The target is the ParE toxin of the type II toxin-antitoxin system parDE, from Alphaproteobacteria.

Target sequence: MAKLIVSPQAELDTATIVAMLTDTAGTSVAERYRRDFEELFERFTKFPTSGSPRRSLSRYARIGVVAPYVVIYEHRGETVRIVRVLDGRRNITRKLVRE

Starting nanobody, numbered sequentially along the chain: QVQLVESGGGLVQAGGSLRLSCAASGRTDSIEGVGWFRQAPGKERDIVAAILRSGSGTYYADSVKGRFTISRDNAKNTVYLQMNSLKPEDTAVYYCNAVYYDPDTGEDSDSWGQGTQVTVSS

Folding the sequences together gives this model.
Amino acid sequence: MAKLIVSPQAELDTATIVAMLTDTAGTSVAERYRRDFEELFERFTKFPTSGSPRRSLSRYARIGVVAPYVVIYEHRGETVRIVRVLDGRRNITRKLVRE
Amino acid sequence: QVQLVESGGGLVQAGGSLRLSCAASGRTDSIEGVGWFRQAPGKERDIVAAILRSGSGTYYADSVKGRFTISRDNAKNTVYLQMNSLKPEDTAVYYCNAVYYDPDTGEDSDSWGQGTQVTVSS
């Protein structure tokens, strides 16, 4: 299994989304999303190439989906790094994958 | 665009207290969340605490629970980190990061402050 690293920005992205969903849709919905994100991250450790390549973002960038959110990650060697977790209905650019 | 300026760092003896400030300017209405992070030499930046735009949701790393408190003052667009019972292992540069939606570009973004040094002597 690959080593999972969650970037500071992705940690804050996820916390922000869960809190917003708690406020707008309730704790049950927010907790389902939090679990879905965690399950997707775990899946990437088992199947690091399962996300769709997004070379327009970076050489190693891939994406997975917990609709409507997009999880941007990079797979290098035995490491999966979660870069950002963003609303997929928004414009996603190379600026997001700058570290 | 959101700009962040940290302040309040310094040298303090173990057991002491400091309060850090993260003042936000620019399009502060677009901020969705603010986090405090720290980076010791040779290490990655680690999340310390986070507070959400609503002000109701908070997060704390296990290493700081019960000692650190994050809060915000909406009138000043400022997020605070109250650090009590400081230990030498809390020594680091502390950074704030804000995640936000930039309506001018239509893109999700984030901003870092420049950091403030906290040194805890034994």

Every structure and outcome here is computed, and none has been confirmed by experiment.

Does D108Y+S109G improve binding to the target?

Prediction: Yes. In the binder's CDR3, D108 packs against target L86 and forms a salt bridge with R90. Y108 gives up the charge pairing but packs against both residues and reaches target L96, while position 109 only grazes the target before and after. An aromatic ring plausibly suits these leucines better than a carboxylate, though the mutations are not tested separately. This mutant becomes the current lead.

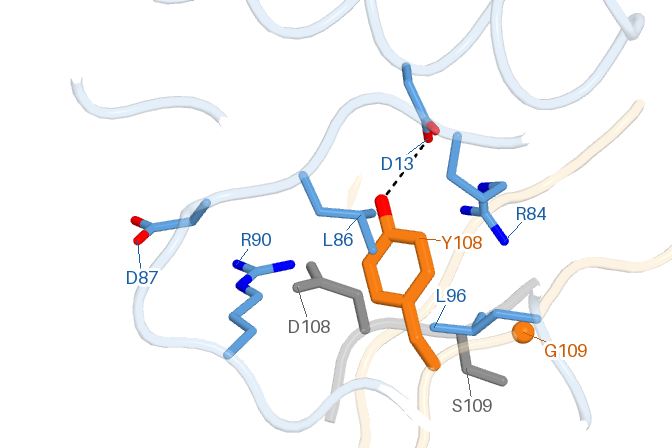
D108Y+S109G near target R84, L86, R90 and L96, with old side chains in gray, new ones in orange and target residues in blue. In every panel, a dashed line is a polar contact in that particular model; only those that persist from model to model count as bonds in the text.

Will the target be bound less tightly after G33A+D110S?

Prediction: No, more tightly. In CDR1, A33 packs against target T16, which glycine only brushed. In CDR3, D110 hydrogen-bonds to target Q9 but sits near the like-charged E99, whereas neutral S110 hydrogen-bonds to both. Added packing and relief of repulsion may each contribute. Both mutations are carried forward.

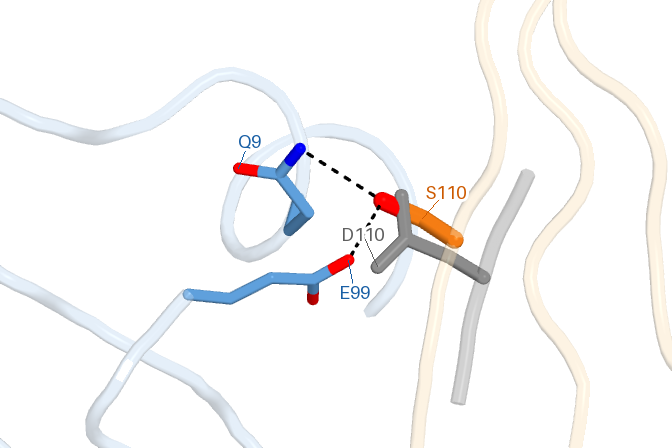
D110S beside target Q9 and E99.

Is it correct to say that T58S+Y101Q outperforms the current lead in binding?

Prediction: Incorrect; it underperforms. CDR2 position 58 stays at the fringe of target A19. In CDR3, Y101 packs against target R90, and Q101 offers a hydrogen bond instead. A broad ring may be the better partner for that arginine. The lead is unchanged.

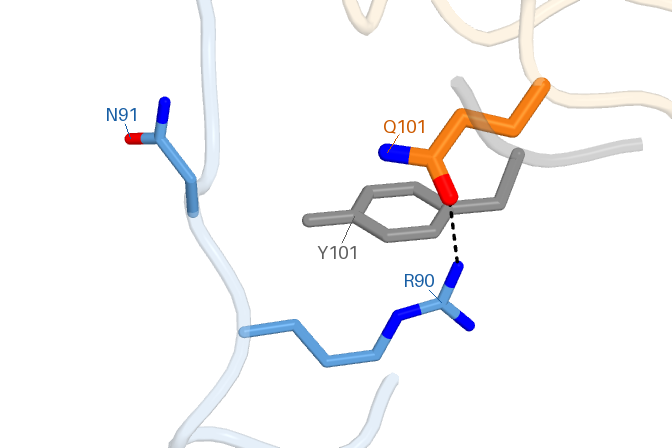
Y101Q with target R90 and N91.

Does E32F+G106H strengthen binding?

Prediction: No, it makes binding much worse. F32 in CDR1 loses the salt bridge that E32 makes with target R90. In CDR3, G106 lies lightly against target N91, I92 and T93, while H106 finds no stable contact. Either change could be responsible, and neither is kept.

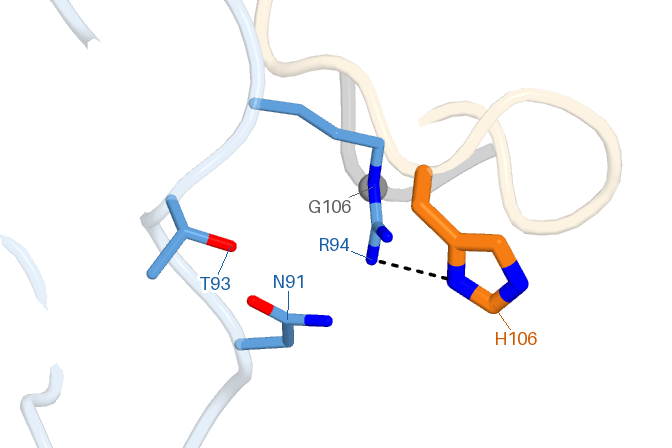
G106H near target N91, T93 and R94.

Will the target be held less tightly after G106D alone?

Prediction: Yes, far less tightly. D106 packs against target N91 but no longer brushes I92 and T93. This single mutation shows that the glycine matters, probably because having no side chain lets CDR3 lie close to the target loop. The lead retains G106.

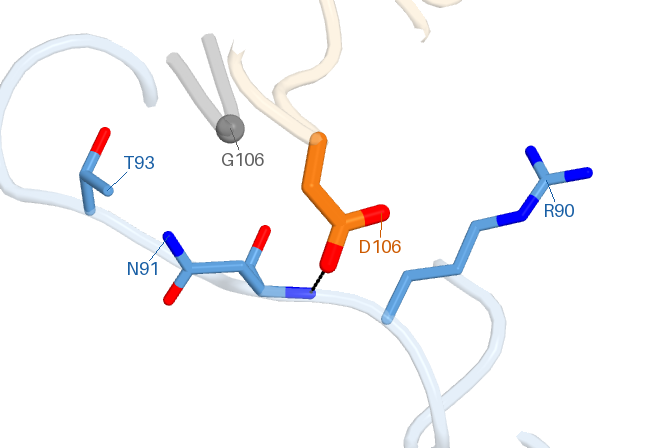
G106D with target R90, N91 and T93.

Does the N97L mutant outperform the current lead in binding?

Prediction: It does. At the base of CDR3, N97 packs only against target L12, while L97 also reaches P8 and Q9. Leucine likely suits this largely nonpolar helix face better than an amide. Elsewhere, binder G106 gains a backbone hydrogen bond with target T93, and binder D46 no longer sits near the like-charged target E11. N97L joins the lead.

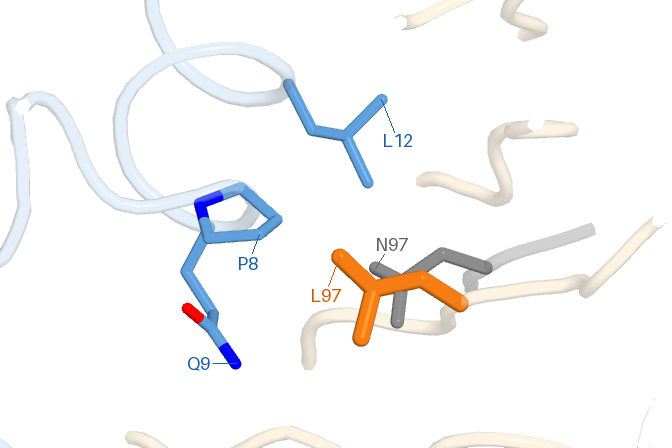
N97L against target P8, Q9 and L12.

Does S54R improve binding?

Prediction: No, it is roughly neutral. In the starting design, S54 of CDR2 hydrogen-bonds to target D23, but in the current lead it has no lasting contact. Arginine finds none either, which probably explains the indifference. S54 stays.

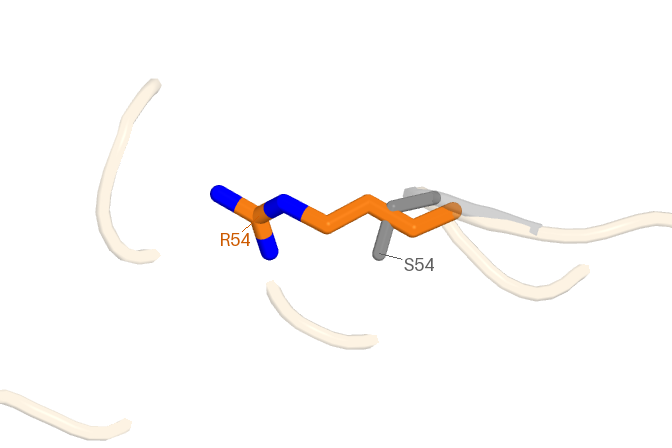
S54R, with no target residue close enough to be drawn.

Will binding be weaker after S56L+Y108R?

Prediction: Yes, much weaker. L56 in CDR2 loses serine's hydrogen bond to target D23. Binder Y108 packs against target L86, I92 and L96 and hydrogen-bonds to R90; R108 keeps only the L86 contact and brings positive charge near target R84. Binder G106 also loses its bonds to target T93. Repulsion and lost packing are plausible causes, and the mutant is dropped.

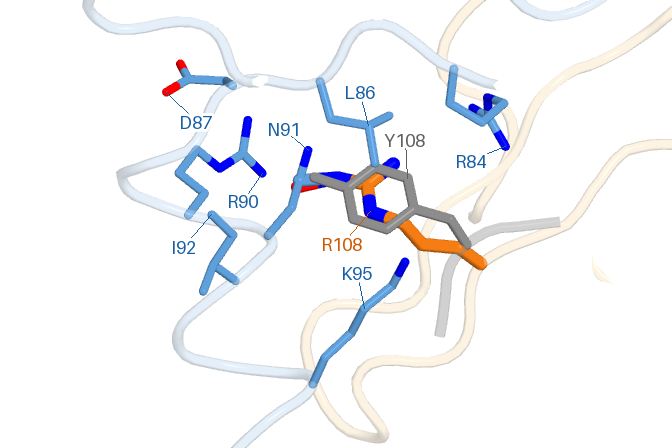
Y108R among target R84, L86, R90 and I92.

Is it correct to say that T58W+Y108N binds better than the current lead?

Prediction: Incorrect; the two are on par. W58, despite its size, still only skims target A19. N108 gives up packing on target L86 and I92, but keeps the L96 contact and the R90 hydrogen bond, and adds a bond to the N91 backbone. These polar contacts may offset both the lost packing and the loss of binder G106's bonds to target T93. The lead stands.

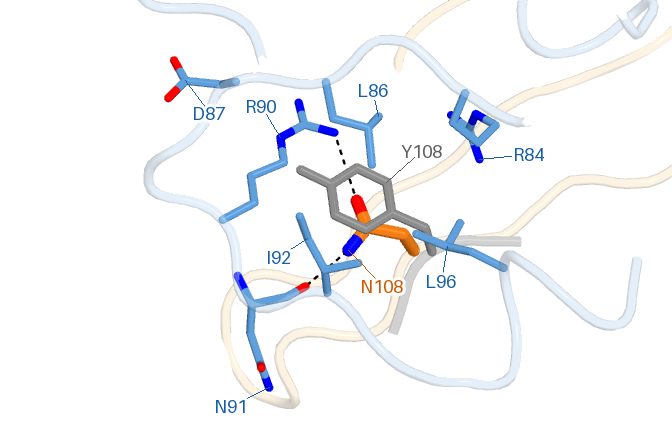
Y108N with target R90, N91 and L96.

Does L97Y improve binding to the target?

Prediction: No, it weakens binding greatly. Y97 still packs against target Q9 and L12 but loses P8. Binder Y101 parts from target R90, binder G106 loses its bonds to target T93, and binder D46 again approaches target E11. The ring is probably too bulky here and shifts the fit of CDR3. L97 remains.

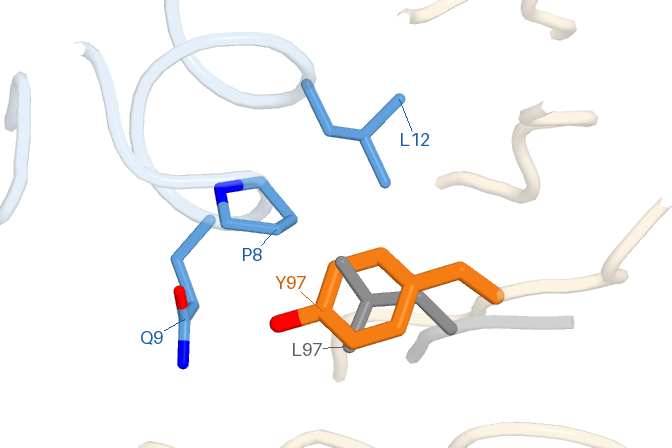
L97Y against target P8, Q9 and L12.

Will the target be bound less tightly after G106R+S110H?

Prediction: Yes, far less tightly. H110 preserves serine's hydrogen bond and packing with target Q9. R106 rests against target N91 and loses the backbone bonds to T93. Given the G106D result, replacing the glycine is the likelier cause. Neither mutation is adopted.

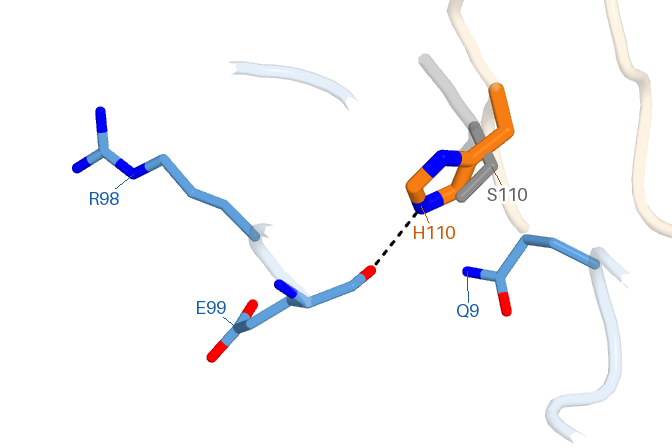
S110H near target Q9, R98 and E99.

Does G106S+S110G outperform the current lead in binding?

Prediction: No, it underperforms. S106 trades the backbone bonds to target T93 for a hydrogen bond and packing with N91. G110 loses the hydrogen bond to target Q9, and binder Y108 gains packing on target R90. Even a small side chain at 106 seems unwelcome, although the change at 110 may share the blame. The lead is kept.

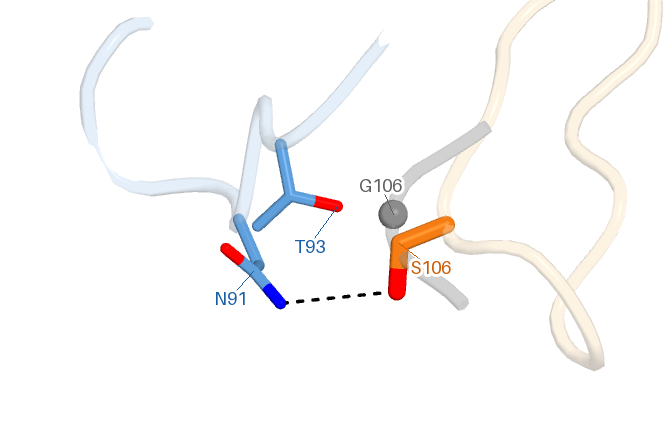
G106S beside target N91 and T93.

Does S56G+E107Y strengthen binding?

Prediction: No, it makes little difference. G56 gives up the hydrogen bond to target D23. In CDR3, Y107 replaces a salt bridge to target K95 with packing across T93 and K95. The added packing may balance the losses, or these polar contacts may count for little. The lead does not change.

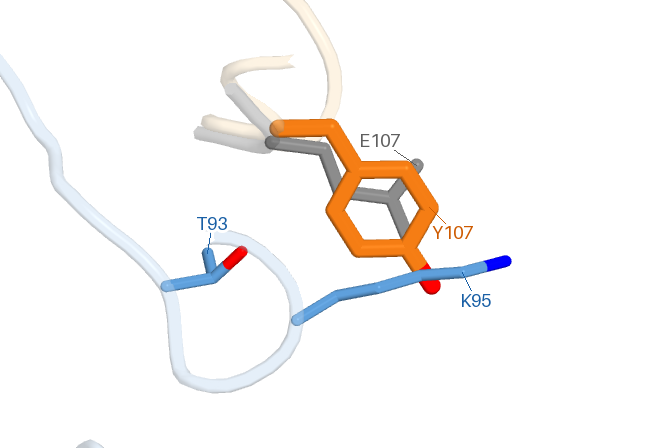
E107Y with target T93 and K95.

Will the target be held less tightly after T58K?

Prediction: No, about equally tightly. Like threonine, K58 only brushes target A19. Binder S56 loses its hydrogen bond to target D23 at no evident cost, again suggesting that this bond is dispensable. T58 stays.

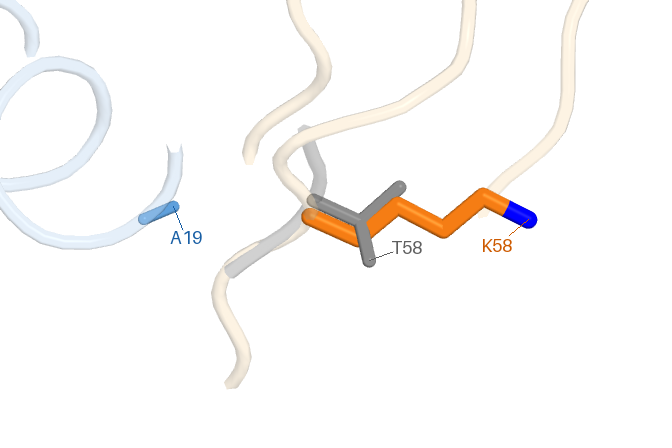
T58K near target A19.

Is it correct to say that Y59Q+Y101R binds better than the current lead?

Prediction: Incorrect; it falls far short. In CDR2, Q59 keeps tyrosine's contact with target A15 and adds A19. R101 still packs against target R90, but now two positive charges meet. Binder L52, E107 and Y108 gain packing, while G106 loses its bonds to target T93 and S110 its packing on target Q9. Repulsion at 101 is a likely contributor, though it is not isolated. The mutant is set aside.

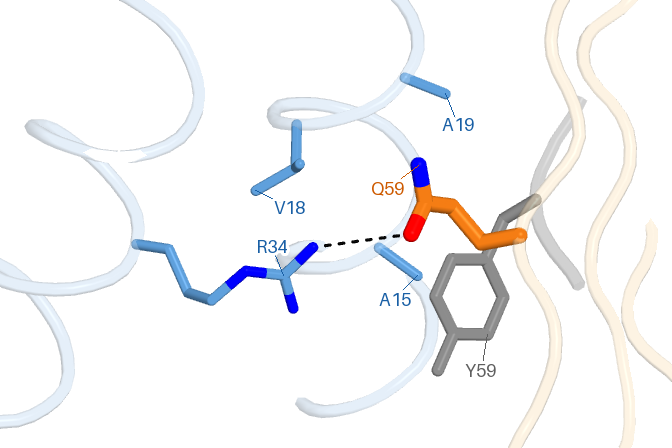
Y59Q near target A15, A19 and R34.

Does V34T+Y108K improve binding?

Prediction: No, it makes binding much worse. CDR1 position 34 hardly contacts target L12 in either form. K108 abandons tyrosine's contacts with target L86, I92, L96 and R90 and lies against target K95. Binder S56 and G106 also lose hydrogen bonds to target D23 and T93, respectively. As with arginine, a positive side chain seems ill suited to this basic neighborhood. Neither mutation is kept.

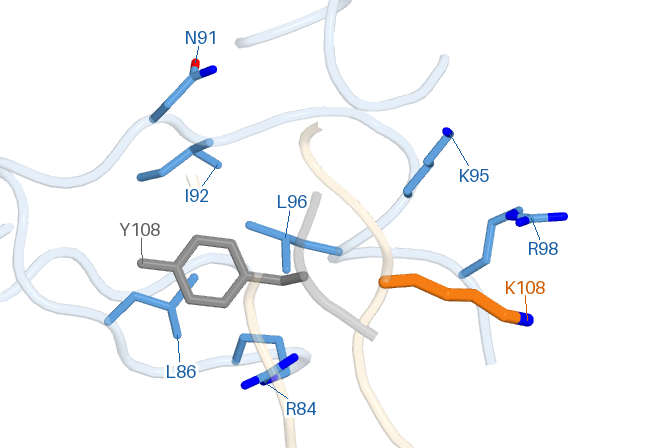
Y108K among target L86, I92, K95 and L96.

The best design overall carries G33A+N97L+D108Y+S109G+D110S. It is predicted to bind far better than the starting nanobody, and its interface is modelled with confidence.

Final sequence: QVQLVESGGGLVQAGGSLRLSCAASGRTDSIEAVGWFRQAPGKERDIVAAILRSGSGTYYADSVKGRFTISRDNAKNTVYLQMNSLKPEDTAVYYCLAVYYDPDTGEYGSSWGQGTQVTVSS

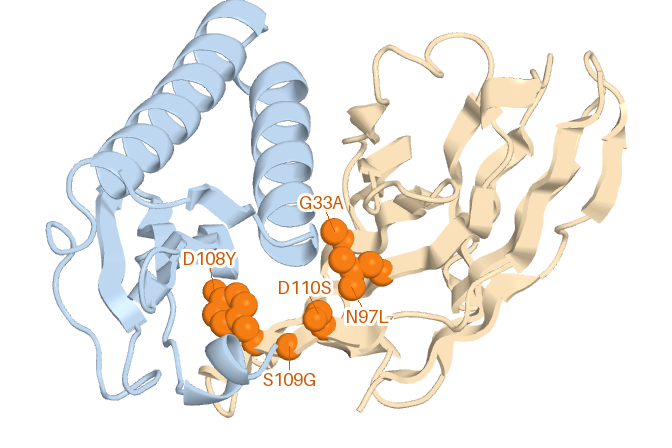
The final complex, with the target in pale blue, the binder in pale orange and side chains that differ from the start as orange spheres.

What does this target want from a binder?

Along the target helix, the predictions favor nonpolar packing. Binder F37, I47, L97, V99 and W112 cover the patch around target P8 and L12, with leucine preferred at 97 over asparagine or tyrosine. Binder A33 and L52 meet target T16, and a neutral S110 hydrogen-bonds to target Q9.

Around target R90, the favored binder residues are an acidic E32, an aromatic Y101 and an uncharged hydrogen-bonding side chain at 108, where tyrosine also covers target L86, I92 and L96 and asparagine appears comparable. Glycine at binder position 106 lets the backbone pair with target T93. Binder positions 54 and 58 look tolerant but offer no predicted gain.

The predictions argue against any side chain at binder position 106 and a bulky ring at 97. With less certainty, since these changes come paired with others, they also disfavor positive charge at 101 or 108, negative charge at 110 and loss of the E32 salt bridge.